Editing an antibody Fv against DsbA from Baekduia soli

An aspartate in a short turn between two helices lies at the center of this binding site, with alanines and leucines beside it and an acidic loop nearby. The target is the disulfide bond formation protein DsbA from Baekduia soli, and the binder is an antibody Fv. All structures and outcomes here are computed, and none has been checked by experiment.

Target sequence: MCTGYGPRTPVDEPRTLTSAPLPGLRDDDHVRGTGELVVMYGDFSCPRCAVVALELAHGGDRVAFRHFALKARHPRAVALARAAEAAALQDAFWAFHDALFSDQGHIDDPHLWQRCATLGLDVARFDADRRSDAVARRVARDLQEGMRAGVTATPALLRPR

Starting Fv: VH: EVQLEESGGGLVTPGGSLRLSCAASGYIFGFFDMSWVRQTPEKRLEWVAFINPDGKETSYPDTVKGRFTISRDDAKNTLYLQMSSLQSEDTAMYYCTRDGRYTGGYWGRGTTLTVSS VL: QAVVTQESALTTSPGETVTLTCRSSTGAITTSNYANWVQEKPDHLFTGLIGATSNRAAGVPVRFSGSLIGGKAALTITGAQTEDEAIYFCALRTYSYAVFGGGTKLTVL

The predicted pose of the binder on its target:
């Protein structure tokens, strides 16, 4: 069950919901790849996000990932988003992003710590950072900006012109 | 715990070729960006090559573009720099790095290239 | 391409606070430049200290901090120690490349 609020879109298609100008890249966006920019709003506990994220990883697009983590819909959504941001502070955002989406059945804290250790990250630093105000503000900001951009469910793909 | 060990440096005449290697351990090599950075005899640092985890995205500064090729072999946890058409200006200590904007990188101890006639 | 400029040398004493700076020829340094600080110690030992302007790498002592001051990137060592004697390089980053400054030789006497 990987949904936000609002009517469901057609099966297996990401939502494109806004008539407002699409948001451009922000200085602190997590970006990889080359080609045309696509901005993905996603939730690491959402099964459809995993499918879309893996398709984008193998495509030719330049991808920016932003959090759309609603705790009321997915109990671990905020914790996973904060975990990914803590990994980002050790240059491991995309590695952690891909690890989470490749195995959504193991999202509890012991498995998050194990992923950090496997990636060669400092686990104590990761644990402190995911509880930090800066990480919390980043995750909350992405959610709020996504809602303003018309995102109501994940995954959402926005393609600036 | 991240460890990077460069090898393959040496003395080459101008116009020659050489391949540098970097053995990586202490992390999952295939998940991370890697770069080569060199330090000239004047102690200037210059980035010379970048490769992403799947090896499909590479980039180079104009000073080496077309002459240097970065590659990786994830099965061997090894990063490579193939250098050709070497010039005296390429004389430097070459460092393998696990790249990234958030940490200043993890650096090896370097291997020396000398280009001299 | 940007030219990144640092002080060539600075001297401090144990226990003192010292600030090294990094300036770009193309204008004020902002968080979008992701300023990095790297330490070089004898026998070619390079250690990443700071990335993304102010993010201290794991294992780096808390006396090292990064910031933006007056359009420059800054590395501050609060309570310098004799082992902090080193060359410090600033780098401005995008995803795939770095432009390094000339390095600042810090002497701790």
């Amino acid at each position: 069950m990987c949904t936000g609020y609002g009517p469901r879109t057609p099966v297996d298609e990401p939502r494109t919901l806004t008539s407002a100008p699409l948001p451009g890249l922000r200085d602190d966006d997590h970006v990889r790849g080359t080609g045309e920019l696509v901005v993905m709003y996603g939730d690491f506990s959402c099964p459809r996000c995993a499918v879309v994220a893996l398709e984008l990883a193998h495509g030719g697009d330049r991808v920016a990932f932003r959090h759309f983590a609603l705790k009321a819909r997915h109990p671990r959504a905020v914790a996973l988003a904060r975990a990914a941001e803590a990994a980002a502070l050790q240059d491991a955002f995309w590695a952690f992003h891909d690890a989470l989406f490749s195995d959504q059945g193991h999202i509890d804290d012991p498995h998050l710590w194990q992923r950090c250790a496997t990636l060669g990250l400092d686990v104590a630093r990761f644990d402190a950072d995911r509880r930090s105000d800066a990480v919390a503000r980043r995750v909350a900001r992405d959610l709020q900006e996504g809602m303003r951009a018309g995102v109501t469910a994940t995954p959402a793909l926005l393609r600036p012109r | 715990e991240v460890q990077l060990e460069e090898s393959g440096g040496g003395l080459v005449t101008p116009g020659g070729s050489l391949r540098l290697s970097c053995a990586a351990s202490g992390y999952i090599f295939g998940f991370f960006d890697m770069s080569w950075v060199r330090q000239t005899p004047e102690k200037r640092l210059e980035w010379v090559a970048f490769i992403n985890p799947d090896g499909k995205e590479t980039s180079y500064p104009d000073t080496v573009k077309g002459r240097f090729t970065i590659s990786r072999d994830d099965a061997k946890n090894t990063l490579y720099l193939q250098m050709s058409s070497l010039q005296s200006e390429d004389t430097a200590m070459y460092y393998c790095t696990r790249d990234g904007r958030y940490t200043g990188g993890y650096w090896g101890r370097g291997t020396t290239l000398t280009v001299s006639s | 391409q940007a030219v990144v400029t640092q002080e060539s040398a600075l001297t401090t004493s144990p226990g003192e606070t010292v600030t090294l700076t990094c300036r770009s020829s193309t204008g004020a340094i902002t968080t979008s430049n992701y300023a990095n600080w790297v330490q070089e110690k004898p026998d070619h030992l390079f250690t990443g200290l700071i990335g993304a302007t102010s993010n201290r790498a794991a294992g780096v002592p808390v006396r090292f901090s990064g910031s933006l001051i007056g359009g420059k990137a800054a590395l501050t060592i609060t309570g310098a120690q004799t082992e902090d004697e080193a060359i410090y390089f600033c780098a401005l980053r995008t995803y795939s490349y770095a432009v390094f400054g000339g390095g600042t030789k810090l002497t701790v006497l």

Binder residues carry H: or L: for the heavy or light chain, and residues without a prefix belong to the target. Numbering is sequential along each chain and follows no antibody scheme. Each candidate is compared with the parent sequence, the best design up to that point.

In the starting model, the central aspartate, D91, hydrogen-bonds to the backbone of H:R101, H:Y102 and H:T103 in CDR-H3. CDR-H1 covers a largely nonpolar patch formed by A92, A95, T118 and L119. On the light chain, CDR-L1 meets D27, while CDR-L2 reaches L89, D122 and R125.

The first candidate carries H:Y102→P in CDR-H3 and is expected to be a much weaker binder. The tyrosine lies against A88, L89 and D91, and its backbone hydrogen-bonds to D91. With proline, the model finds no reliable placement for the Fv. Proline lacks both the aromatic ring and the backbone NH, and it constrains the loop, so any of these differences could be responsible.

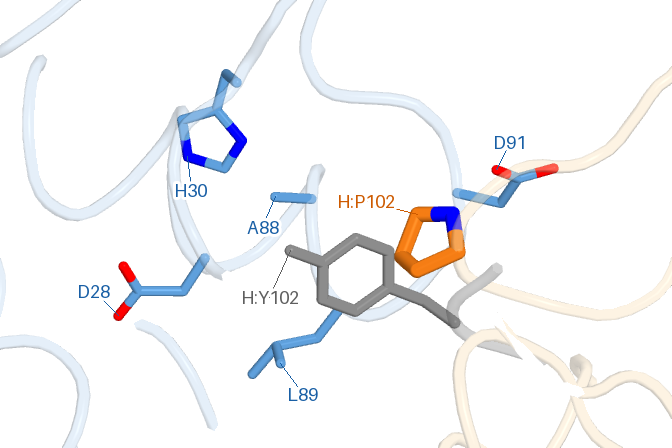
H:Y102→P near A88, L89 and D91, with the old side chain in gray, the new one in orange and target residues in blue. Each close-up shows one of several predicted models, with close polar atoms joined by dashes; the text follows the consensus of the predictions, so the two can differ.

With L:S32→D in CDR-L1, the ranking is essentially unchanged. Serine rests against D27, and aspartate keeps that contact while bringing a like charge close. Repulsion might be expected, but this edge of the interface appears to tolerate it. The parent sequence stays.

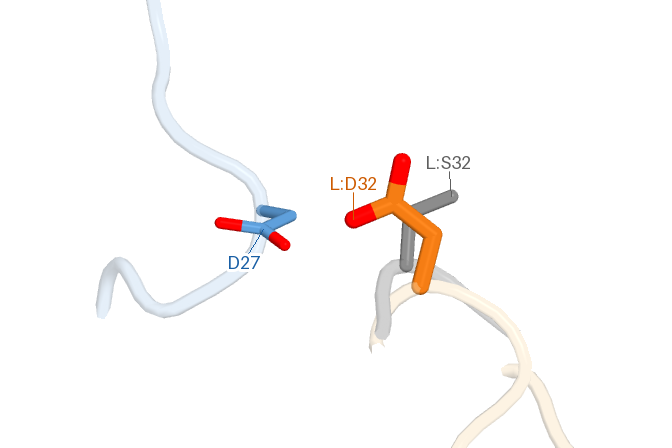
L:S32→D beside target D27.

The next candidate combines H:F32→H, L:R56→W and L:Y95→G, and it ranks far lower. In the parent sequence, H:F32 covers A92, A95 and L119, the backbone of L:R56 hydrogen-bonds to R125, and L:Y95 grazes V31 and R32. The variant has no dependable binding geometry, and this comparison cannot divide the blame among its edits.

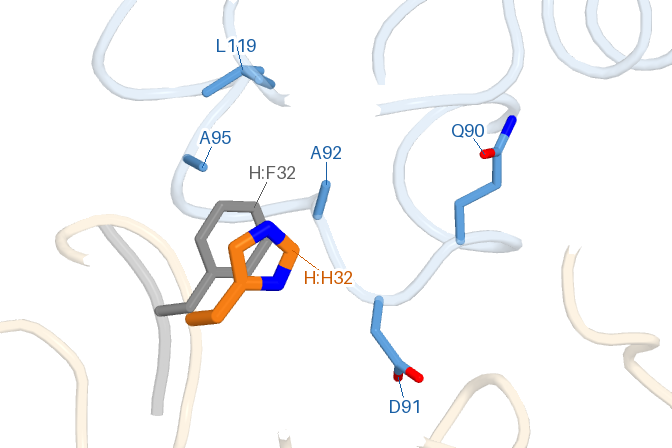
H:F32→H near A92, A95 and L119, with the variant overlaid on the earlier design's pose.

Made alone, H:F32→H also leaves the Fv much less likely to bind, by the model, and again its position is uncertain. Histidine is smaller and more polar than phenylalanine, which plausibly makes it a poor partner for alanine and leucine side chains. This edit is enough to account for the preceding result, so the effects of the two light-chain edits remain unknown.

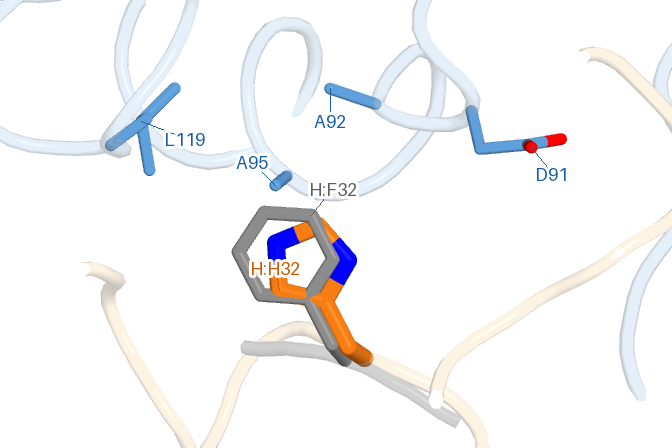
H:F32→H alone, overlaid on the earlier design's pose beside D91, A92, A95 and L119.

The candidate with L:Y95→R in CDR-L3 is expected to be a stronger binder. Where tyrosine only skims V31 and R32, arginine packs against R32. Elsewhere, H:I28 gains contact with L119, and L:A58 with R125. Charge pairing cannot explain contact between two arginines, but the long, flexible side chain may let the whole Fv settle more closely. This candidate becomes the parent sequence.

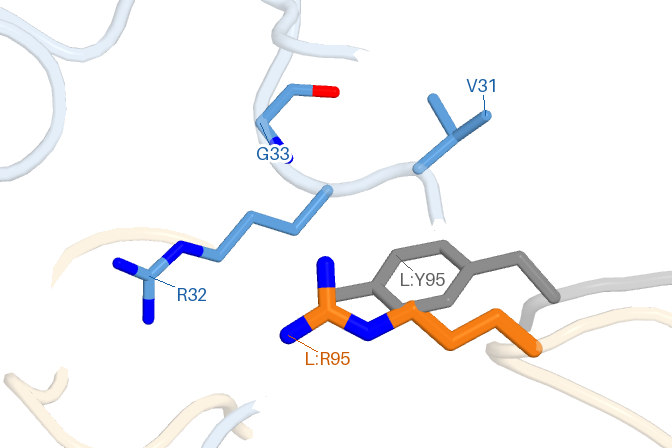
L:Y95→R next to V31, R32 and G33.

Together, H:G100→I, L:T31→I and L:R56→G rank far lower, and the model cannot place the resulting Fv with confidence. Before the edits, H:G100 just brushes D91, L:T31 has no consistent target contact, and L:R56 bonds to R125 through its backbone. Isoleucine could crowd CDR-H3, or glycine could loosen CDR-L2, but neither effect is isolated here.

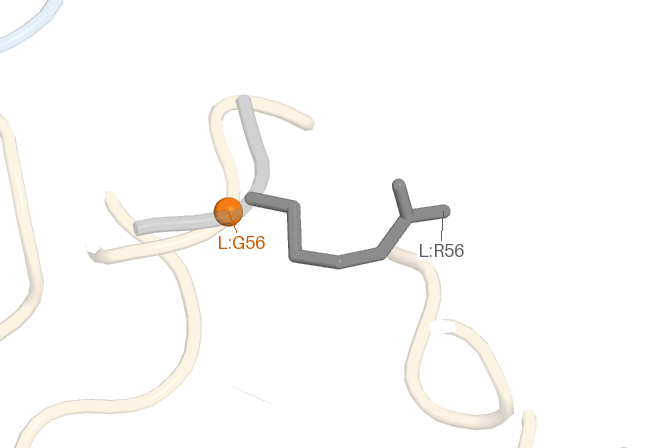
L:R56→G overlaid on the earlier design's pose, with no target residue near enough to be drawn.

H:T103→Q in CDR-H3 gives a candidate expected to be a weaker binder. Threonine packs against Q90 and D91 and hydrogen-bonds to D91 through both its backbone and its hydroxyl. Glutamine keeps the backbone bond and the Q90 contact, but its longer side chain bonds to the backbone of L89 instead. L:S32 gains a hydrogen bond to D27, while L:A58 loses contact with R125. The new bonds apparently do not make up for a short hydroxyl-bearing side chain fitted to D91.

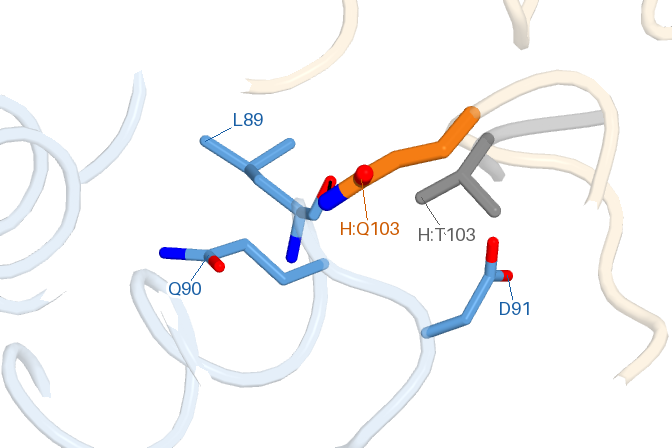
H:T103→Q among L89, Q90 and D91.

A candidate with H:G100→E is far less likely to bind, by the model. The glycine's light contact with D91 gives way to a complex with no trustworthy arrangement. Glutamate would put a negative charge near D91, but the earlier isoleucine variant, despite its accompanying edits, suggests a broader reading: this position may have no room for a side chain, or may need glycine's backbone freedom.

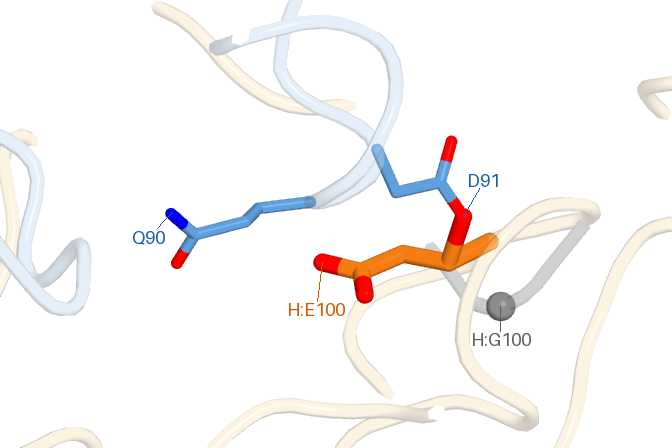
H:G100→E near Q90 and D91.

With H:F31→K in CDR-H1, the design ranks higher. Lysine touches A95 and L119 just as phenylalanine does, presumably through its hydrocarbon stem. L:Y34 gains contact with D28, while H:F32 loses A95 and L119, and H:Y102 no longer packs against D91. These contacts do not clearly explain the gain. A positive charge may suit this aspartate-rich target, although no salt bridge is seen. The edit joins L:Y95→R in the parent sequence.

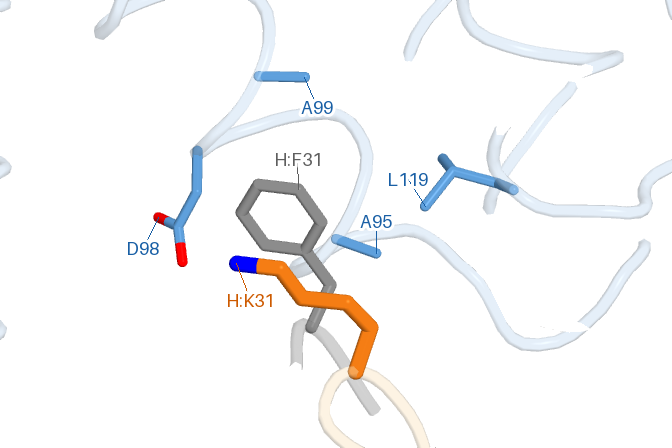
H:F31→K with A95, D98, A99 and L119.

The edit H:T58→I in CDR-H2 leaves the predicted binding about where it was. Neither threonine nor isoleucine makes lasting contact with the target, so the added hydrophobicity seems to have nothing to act on. The edit is not kept.

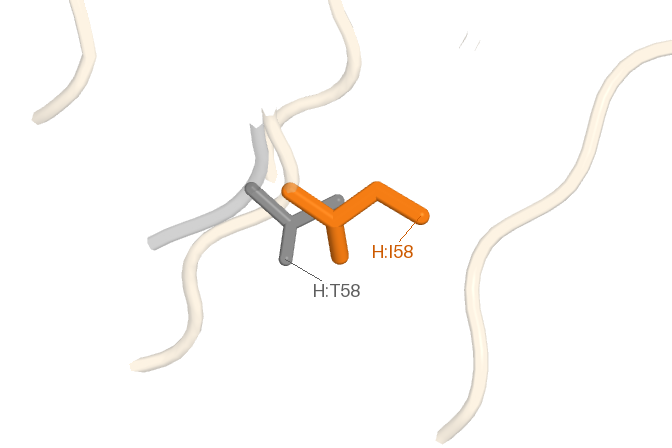
H:T58→I, with no target residue within drawing range.

H:T103→Q returns in the current parent sequence, and the candidate ranks far lower. Glutamine again retains the Q90 contact and the backbone bond to D91 while giving up the side-chain bond to D91. This time it makes no bond to L89, although H:Y102 regains its packing against D91. The same loss in two backgrounds strengthens the inference that the threonine hydroxyl matters.

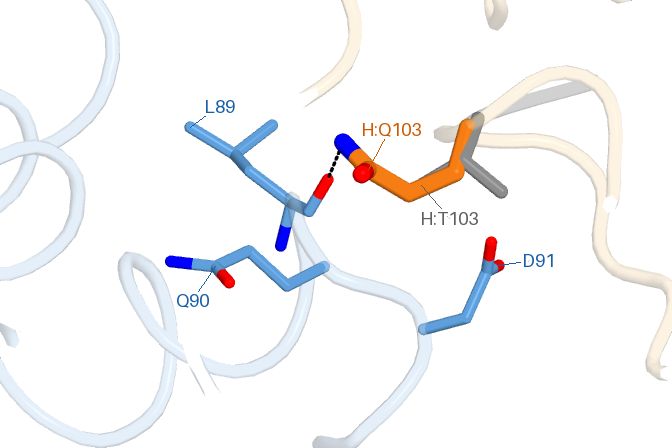
H:T103→Q in the updated parent sequence, beside L89, Q90 and D91.

For H:E57→D in CDR-H2, the ranking holds roughly level. In the parent sequence, glutamate lies against G33 and T34 and hydrogen-bonds to the G33 backbone. The shorter aspartate only grazes T34, and L:Y34 loses contact with D28. These peripheral contacts seem to contribute little, and glutamate is retained.

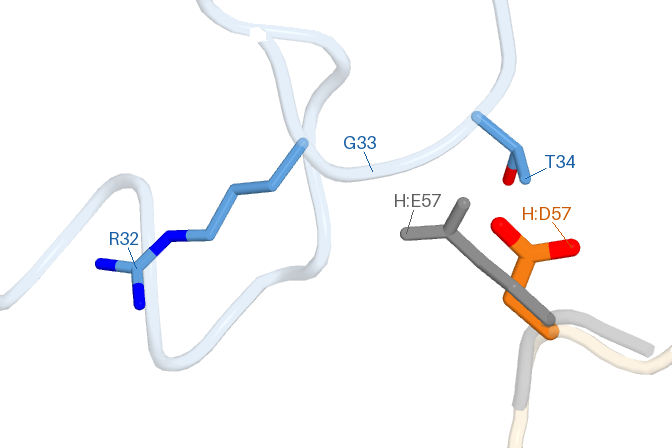
H:E57→D alongside R32, G33 and T34.

A candidate combining H:I28→A, H:K56→R and L:S32→G is more likely to bind, by the model. H:I28 packs against T118 and L119, whereas the alanine gives up T118, keeps L119 and forms a backbone-to-backbone hydrogen bond with it. The smaller side chain may allow the main chains to approach. In CDR-H2, H:K56 has no stable contact, but arginine hydrogen-bonds to the backbone of A57 and H58, consistent with its ability to donate to carbonyls at a helix end.

Meanwhile, glycine at L:32 gives up the serine's hydrogen bond to D27 and scarcely touches that residue. H:K31 loses A95, L:Y34 loses D28, and L:R95 loses a hydrogen bond it had been making to the V31 backbone. No single edit can be credited with the net gain, and all three enter the parent sequence.

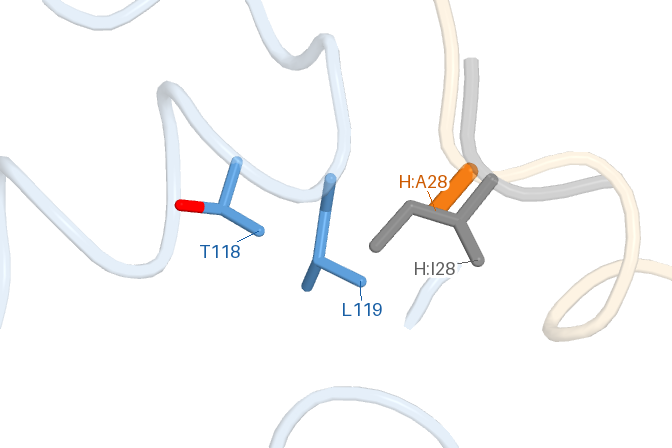
H:I28→A beside T118 and L119.

The combination of H:G26→S, L:Y34→N and L:N55→W is expected to be a much weaker binder. In the parent sequence, H:G26 grazes G120, and L:Y34 packs against D27 and hydrogen-bonds to its backbone. L:N55 lies against L89 and bonds to both the L89 backbone and R125. The variant yields no convincing complex. Asparagine may be too short at L:34, or tryptophan too bulky at L:55, but the individual effects are unresolved.

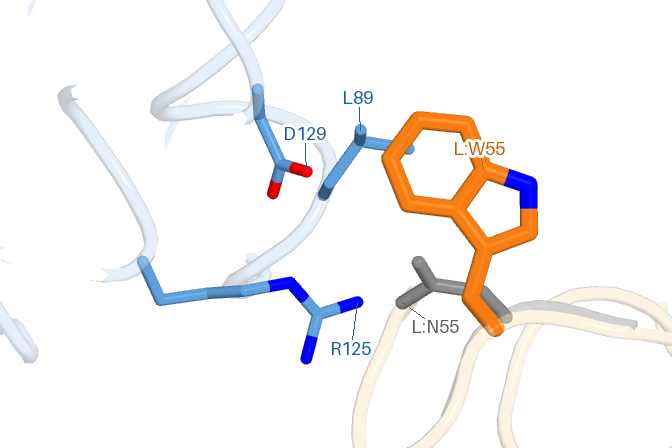
L:N55→W near L89, R125 and D129, with the variant overlaid on the earlier design's pose.

The best design overall therefore carries H:I28→A, H:F31→K, H:K56→R, L:S32→G and L:Y95→R. It ranks far higher than the starting Fv, and its interface is predicted with confidence.

Final Fv: VH: EVQLEESGGGLVTPGGSLRLSCAASGYAFGKFDMSWVRQTPEKRLEWVAFINPDGRETSYPDTVKGRFTISRDDAKNTLYLQMSSLQSEDTAMYYCTRDGRYTGGYWGRGTTLTVSS VL: QAVVTQESALTTSPGETVTLTCRSSTGAITTGNYANWVQEKPDHLFTGLIGATSNRAAGVPVRFSGSLIGGKAALTITGAQTEDEAIYFCALRTRSYAVFGGGTKLTVL

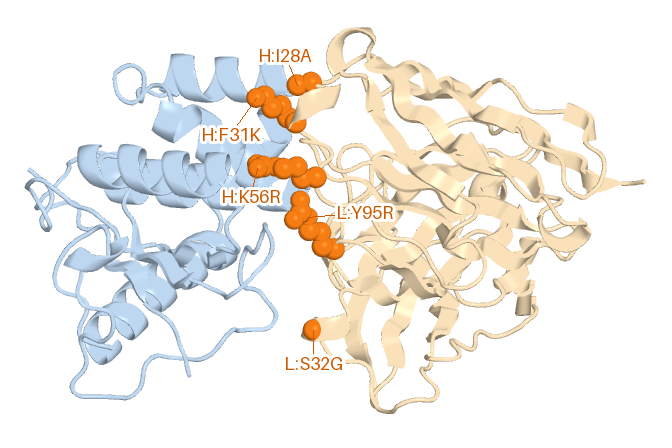
The final complex, with the target in pale blue, the binder in pale orange and side chains that differ from the start as orange spheres.

Against this target, the predictions favor a CDR-H3 fitted closely around D91: glycine at H:100, backbone hydrogen bonds from H:101 through H:103, tyrosine at H:102 against A88 and L89, and threonine at H:103. H:R98 adds a bond to the Q90 backbone. Beside this core, they favor nonpolar phenylalanine at H:32 against A92, and lysine over phenylalanine at H:31 near L119. Arginine is preferred to tyrosine at L:95, although it has no firm contact in the final model.

With less certainty, because the edits came in groups, the predictions support a small residue at H:28, arginine at H:56, and keeping the hydrogen-bonding side chains of L:Y34 and L:N55. The substitutions tried at L:32, H:57 and H:58 show some latitude at the margins. The edits to avoid, by the model, are proline at H:102, glutamine at H:103, histidine at H:32, and an acidic or probably any bulky side chain at H:100.